The starting design is a 117-residue nanobody directed at a bacterial D-ribose pyranase. It is modelled with its loops and part of its framework lying across several target strands, reaching a helix at one edge of the site.

Target sequence: MKKDGILNTNLISEVAAIGHTQYLVIGDAGLPIPKGVNVLDISLTKGVPGFMQVLEAVNEELVSEAYILAEEIKEGNRELETQVHELLKEQPVTYVPHEEFKKLTEEAQVIVRTGETSSFANIILVAGVNF

Starting nanobody: QLQLVESGGGLVQAGGSLRLSCTASGSTYAMGWFRQGPGKEREFVAVIYSVGDFRYYVDSVKGRFTISRDNAKNTLYLQMNSLKSEDTAVYYCAAKLYARYNHYDYWGKGTRVTVSS

Folding the sequences together gives this model.
Amino acid sequence: MKKDGILNTNLISEVAAIGHTQYLVIGDAGLPIPKGVNVLDISLTKGVPGFMQVLEAVNEELVSEAYILAEEIKEGNRELETQVHELLKEQPVTYVPHEEFKKLTEEAQVIVRTGETSSFANIILVAGVNF
Amino acid sequence: QLQLVESGGGLVQAGGSLRLSCTASGSTYAMGWFRQGPGKEREFVAVIYSVGDFRYYVDSVKGRFTISRDNAKNTLYLQMNSLKSEDTAVYYCAAKLYARYNHYDYWGKGTRVTVSS
């Protein structure tokens, strides 16, 4: 049995398989899932697991070098945006309109769907190298 | 078919500078520089992404090399400053068309950089 960290065997498997430059998406309960994209739905009930819980757990296991947020988070979910920046503070971020964010998710290696219900609680992590 | 053409290599004294160029025949998701020194494996140097203009460097070149892009010319650059003898290598431009791909799919023929001590 694992000592700590991510216990979900499917989630840790996806984190381990992500290669340099590829996308891992963590999304709220409402994010549309594009056809043909690998989805890992870990939602249980309304709000569970929360977006930040999942992001923190993934960030402990994944080397990422950049992230992408929807522009709408700035006014639609300022508190969450602040928490993301505090967690990932040395990584460069770019913002795109939510419609373009959804288009980018078509390229994702995996979309992790959470139970999060707040608005625009979605992130694209761009995988880096552990070297 | 994406074509990548490197230029700008040459002989330079240690401490000197060179700028490498790579012209791409089409749009890409990510472009990067790799290098292969004598008797060594090819290694990653730097990458620039089309989304967010994100840039990343291997530790050995951080602060000395700068990757950049001119979108109007579809041209990737590598500005190499404070060159060291260990930077001697053939430098390759590489491109990935889509984020979902596992590998860089297109490679240039390379341009040689020799740093004399």

Residues are numbered sequentially along each chain, not by an antibody scheme. Binder Y29 and A99 rest against target Y23, binder Y49 meets target E65, binder F54 covers a patch around target I68, and binder R100 pairs with target E107. All structures and outcomes here are computed predictions, judged at the interface rather than measured. Each round makes one change to the current lead, the best binder so far.

Does Y49S weaken binding? The tyrosine lies against target T21, E65 and V126 and hydrogen-bonds to E65. Yes, predicted binding is far weaker. The variant has no reliable placement on the target, perhaps because serine is too short to replace those contacts.

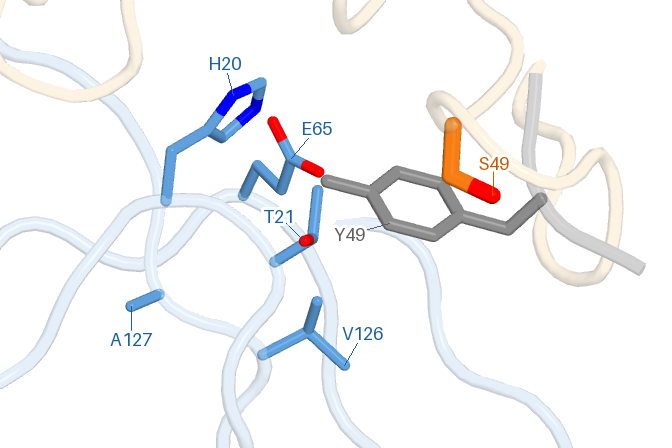
Y49S is shown with the old side chain gray, the new one orange, and target residues, including T21, E65 and V126, blue. Dashes in these pictures mark polar contacts in a single prediction; the discussion ignores those that don't recur across predictions.

Is Y49T, replacing the same ring and its bond to target E65, predicted to be the better binder? No, far worse, and its position is uncertain. Threonine offers a hydroxyl but probably lacks the reach to use it.

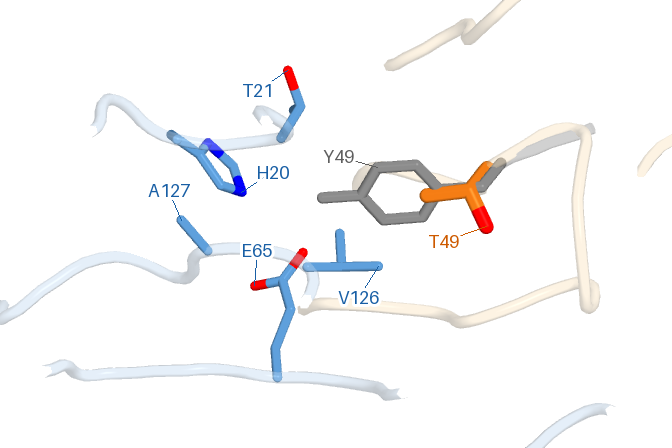
Y49T is overlaid on the earlier pose near target T21, E65 and V126.

Should we worry about R100S? The arginine lies against target E107 in a salt bridge, and its backbone hydrogen-bonds to target Q22. Yes, binding is predicted to worsen greatly. No dependable pose emerges, possibly because serine has neither arginine's length nor its charge.

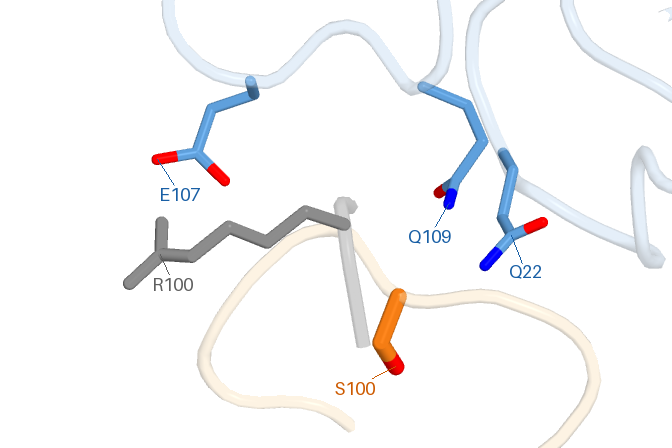
R100S is overlaid on the earlier pose near target Q22 and E107.

Does A99D, changing the alanine that rests on target Y23, make a weaker binder? Yes, a far weaker one is predicted, with no clear docking. A charged group is probably costly to bury against that ring.

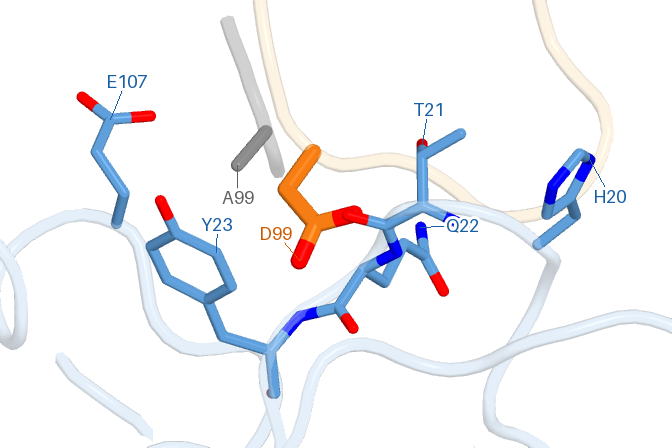
A99D is overlaid on the earlier pose near target Y23 and E107.

Is A99P expected to do better at this contact with target Y23? No, much worse, and the binder cannot be placed confidently. Proline restricts the backbone and removes its amide hydrogen, which may distort the loop.

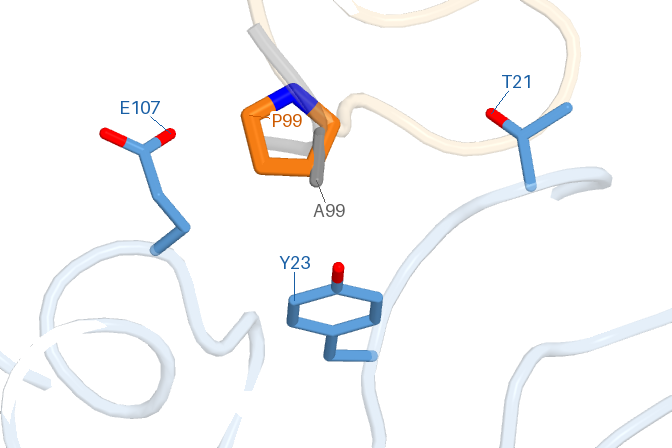
A99P is overlaid on the earlier pose near target T21 and Y23.

Could Y29H harm binding? The tyrosine touches target T21 and Y23 and hydrogen-bonds to the T21 backbone. No, predicted binding improves greatly, and this variant becomes the current lead. Histidine keeps the hydrogen bond and the Y23 contact but no longer presses against T21. A smaller ring may fit more comfortably, though the contacts alone do not explain so large a gain.

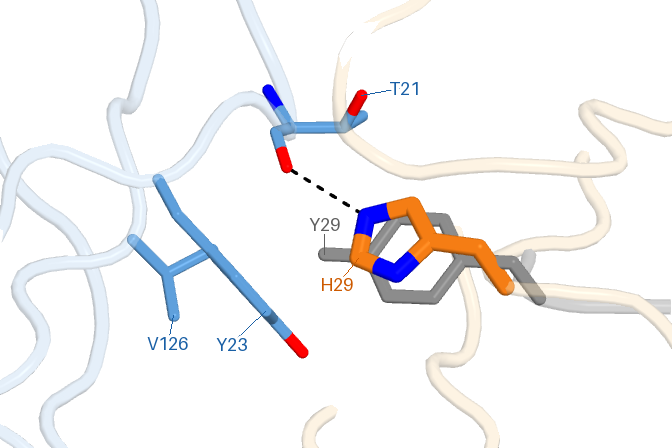
Y29H appears beside target T21, Y23 and V126.

Does A99L, at the alanine against target Y23, weaken the new lead? Yes, modelled binding is far weaker, without a trustworthy pose. Since aspartate, proline and leucine all fare badly, this spot seems to need something small that leaves the backbone undisturbed.

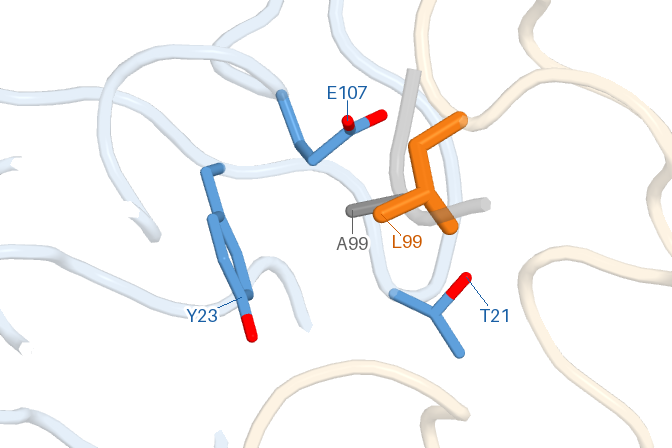
A99L appears beside target T21, Y23 and E107.

Is R100N predicted to bind better? In the current lead, the arginine's backbone hydrogen-bonds to target Q22 and E107, while its side chain lies along E107 in a salt bridge. No, it is predicted to be far worse. Asparagine keeps only the backbone bond to E107, and a new bond from the binder's A99 backbone to that glutamate does not compensate. As with serine, lost reach and charge are plausible causes.

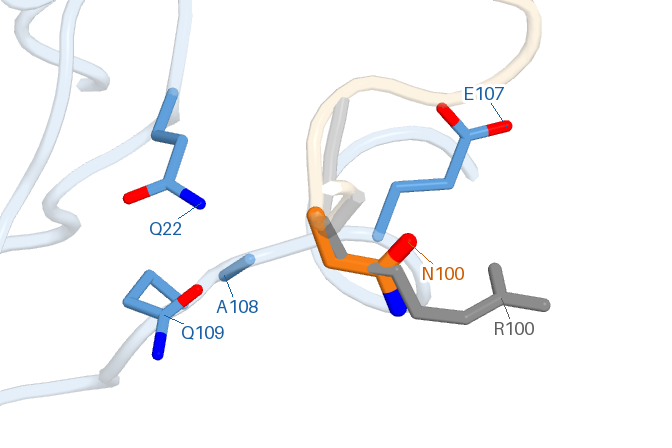
R100N is shown with target Q22, E107, A108 and Q109.

Is G52N a concern, given that the glycine only grazes target T94? Yes, predicted binding falls sharply, and no reliable pose is found. So slight a contact explains little, but the loop may need glycine's flexibility or small size.

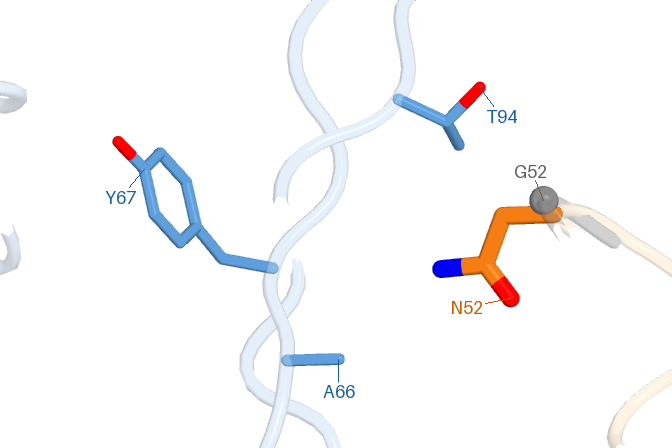
G52N is overlaid on the earlier pose near target A66, Y67 and T94.

Does Y101S weaken binding, where the tyrosine hydrogen-bonds to target Q22 through its backbone? No, predicted binding is about equivalent, and the current lead stays. Serine keeps the bond, suggesting that the ring is dispensable.

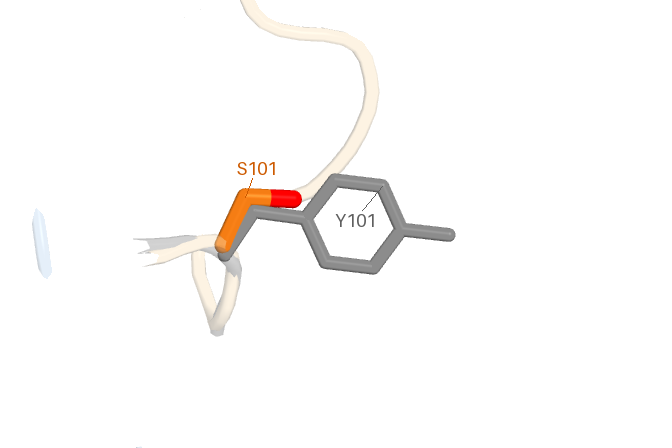
Y101S is shown with no target residue close enough to draw.

Is Y101H, at the same backbone link to target Q22, predicted to be better? Yes, and it joins H29 in the current lead. Histidine makes the same bond as tyrosine and serine, so the contacts leave its advantage unexplained.

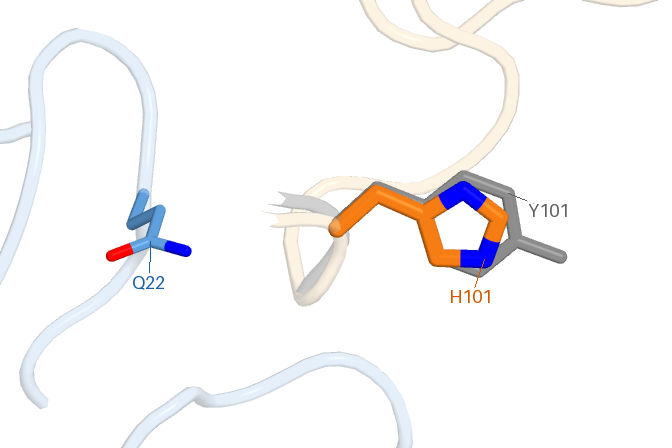
Y101H appears beside target Q22.

Should we worry about Y49F, at the tyrosine that touches target T21 and V126 and hydrogen-bonds to target E65? Yes, binding is expected to be far worse. Phenylalanine still meets T21 and V126 but loses E65 entirely. Only the hydroxyl is removed, which points to its hydrogen bond as important.

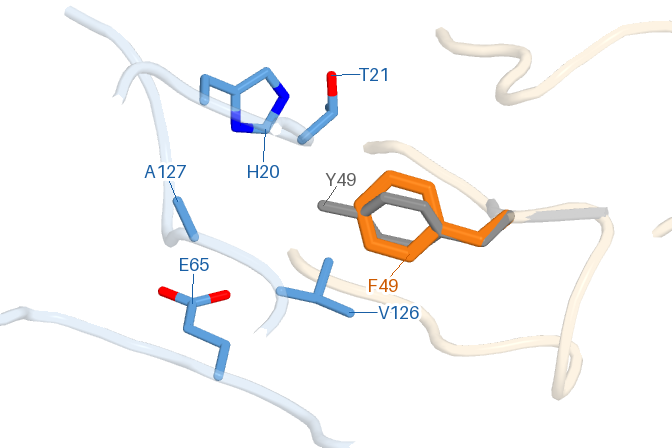
Y49F is shown with target T21, E65 and V126.

Does Y49R make a weaker binder than the tyrosine spanning target T21, E65 and V126? Yes, a much weaker one is predicted, with uncertain placement. Arginine can pair with glutamate, but probably cannot reproduce the fit of a rigid ring tipped with a hydroxyl.

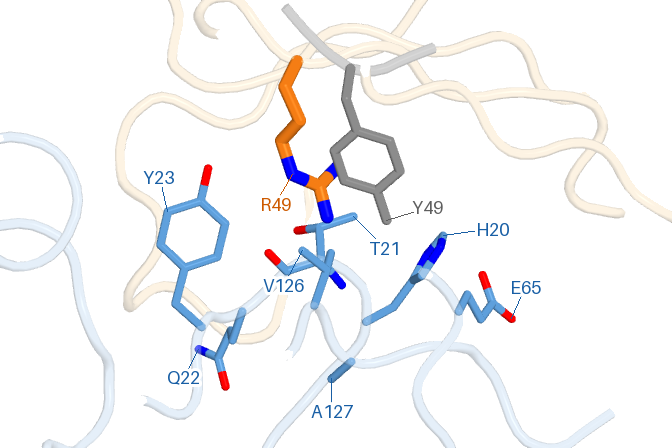
Y49R is shown with target T21, Y23, E65 and V126.

Is F54I predicted to improve on the phenylalanine covering target A66, I68, P92, V93 and T94? No, it is far worse. Isoleucine retains only A66 and T94. Elsewhere, binder F44, K96 and Y104 gain packing against target V129, T21 and H20 respectively, while target E107 loses its contact with binder Y98 and its backbone bond to binder R100. The branched side chain seems too compact for this broad patch.

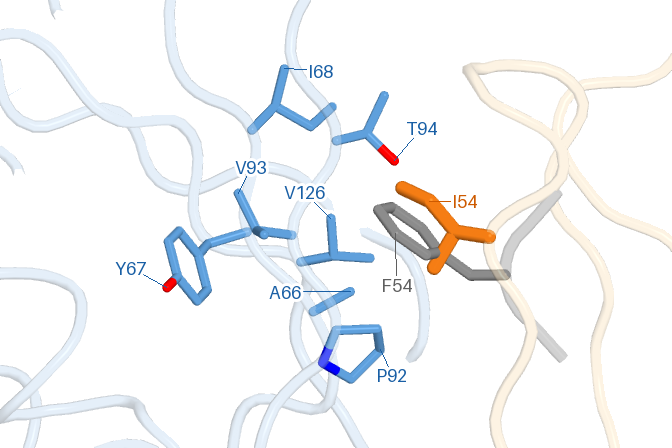
F54I appears among target A66, I68, P92, V93 and T94.

Could Y98R, replacing a tyrosine that leans on target E107, damage binding? No, it is expected to enhance it, and the change is carried forward with H29 and H101. Arginine keeps the contact and adds a salt bridge to E107, so complementary charge is the likely benefit.

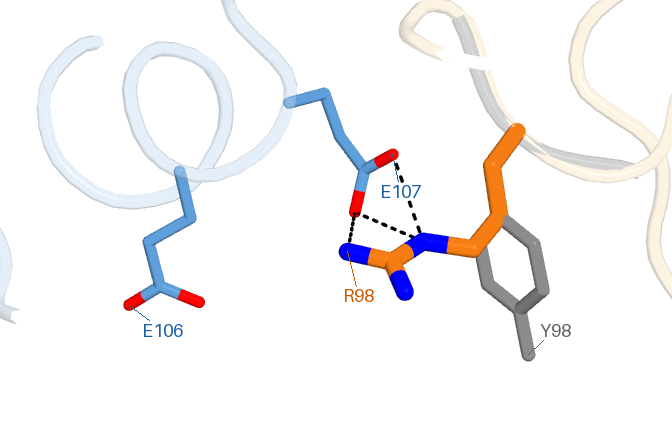
Y98R appears beside target E106 and E107.

Does V51I weaken binding, where the valine nestles against target I68 and L104? No, computed binding is about the same, so valine stays. Isoleucine also reaches target T94, and binder D59 and R100 gain packing against target F131 and E107 respectively. However, binder F54 loses target I68, and these shifts may cancel out.

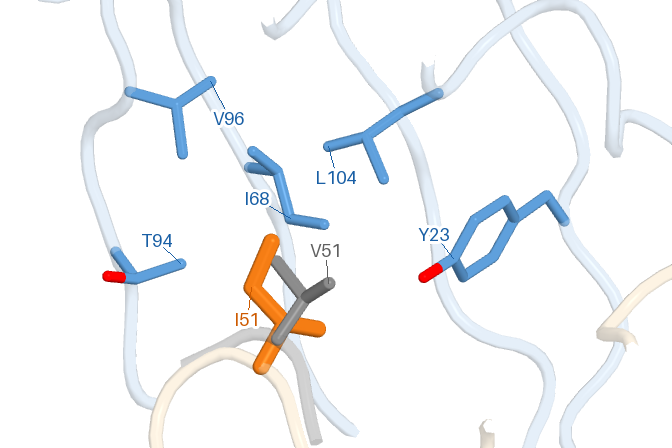
V51I is shown with target I68, T94 and L104.

Is F54I predicted to be better now that the binder carries R98? The phenylalanine still spans target A66, I68, P92, V93 and T94. No, it is again predicted to be far worse. Isoleucine touches A66, P92 and T94 but misses I68 and V93, and binder R100 loses its backbone bond to target E107. The broad ring appears to matter in both backgrounds.

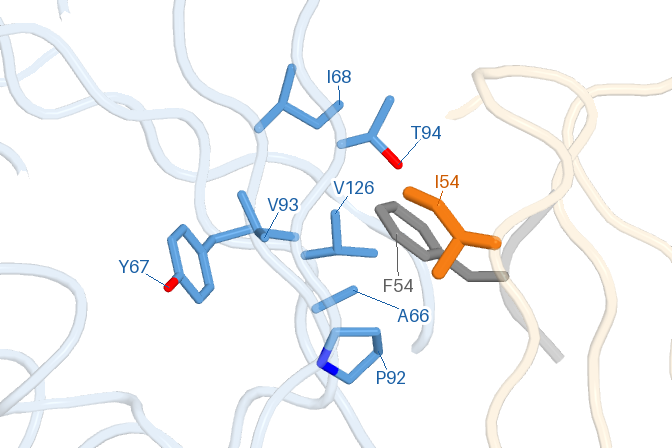
F54I is shown with target A66, I68, P92, V93 and T94.

The best design overall combines Y29H, Y98R and Y101H. It has a confidently modelled interface and is predicted to bind far better than the start.

Final nanobody: QLQLVESGGGLVQAGGSLRLSCTASGSTHAMGWFRQGPGKEREFVAVIYSVGDFRYYVDSVKGRFTISRDNAKNTLYLQMNSLKSEDTAVYYCAAKLRARHNHYDYWGKGTRVTVSS

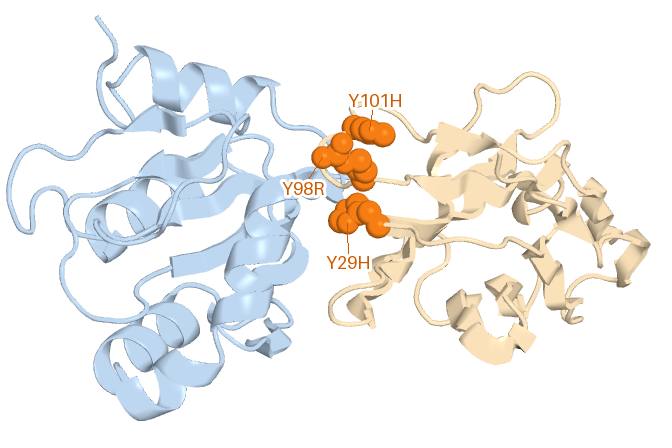
The final complex shows the target in pale blue and the binder in pale orange, with side chains that differ from the start as orange spheres.

Against this target, the predictions favor two aromatic anchors on the binder: tyrosine at 49, whose hydroxyl reaches target E65, and phenylalanine at 54, spread over the largely nonpolar patch around target I68 and P92. Beside target Y23, they favor histidine at binder position 29 and a small alanine at 99. Binder position 51 accepts either valine or isoleucine against target I68 and L104.

Near target E107, the predictions favor arginine at binder positions 98 and 100. In the final model R98 supplies the salt bridge, while R100 bonds through its backbone to target Q22 and E107. Binder position 101 also works through its backbone, with histidine preferred for reasons the contacts do not show. Binder K96 and N102 add hydrogen bonds along target H20 to Q22, though no round tests them.

The changes to avoid, by these predictions, are removing the ring or hydroxyl at binder position 49, trading the ring at 54 for isoleucine, putting bulk, charge or proline at 99, shortening R100 to a neutral residue, and replacing G52 with asparagine.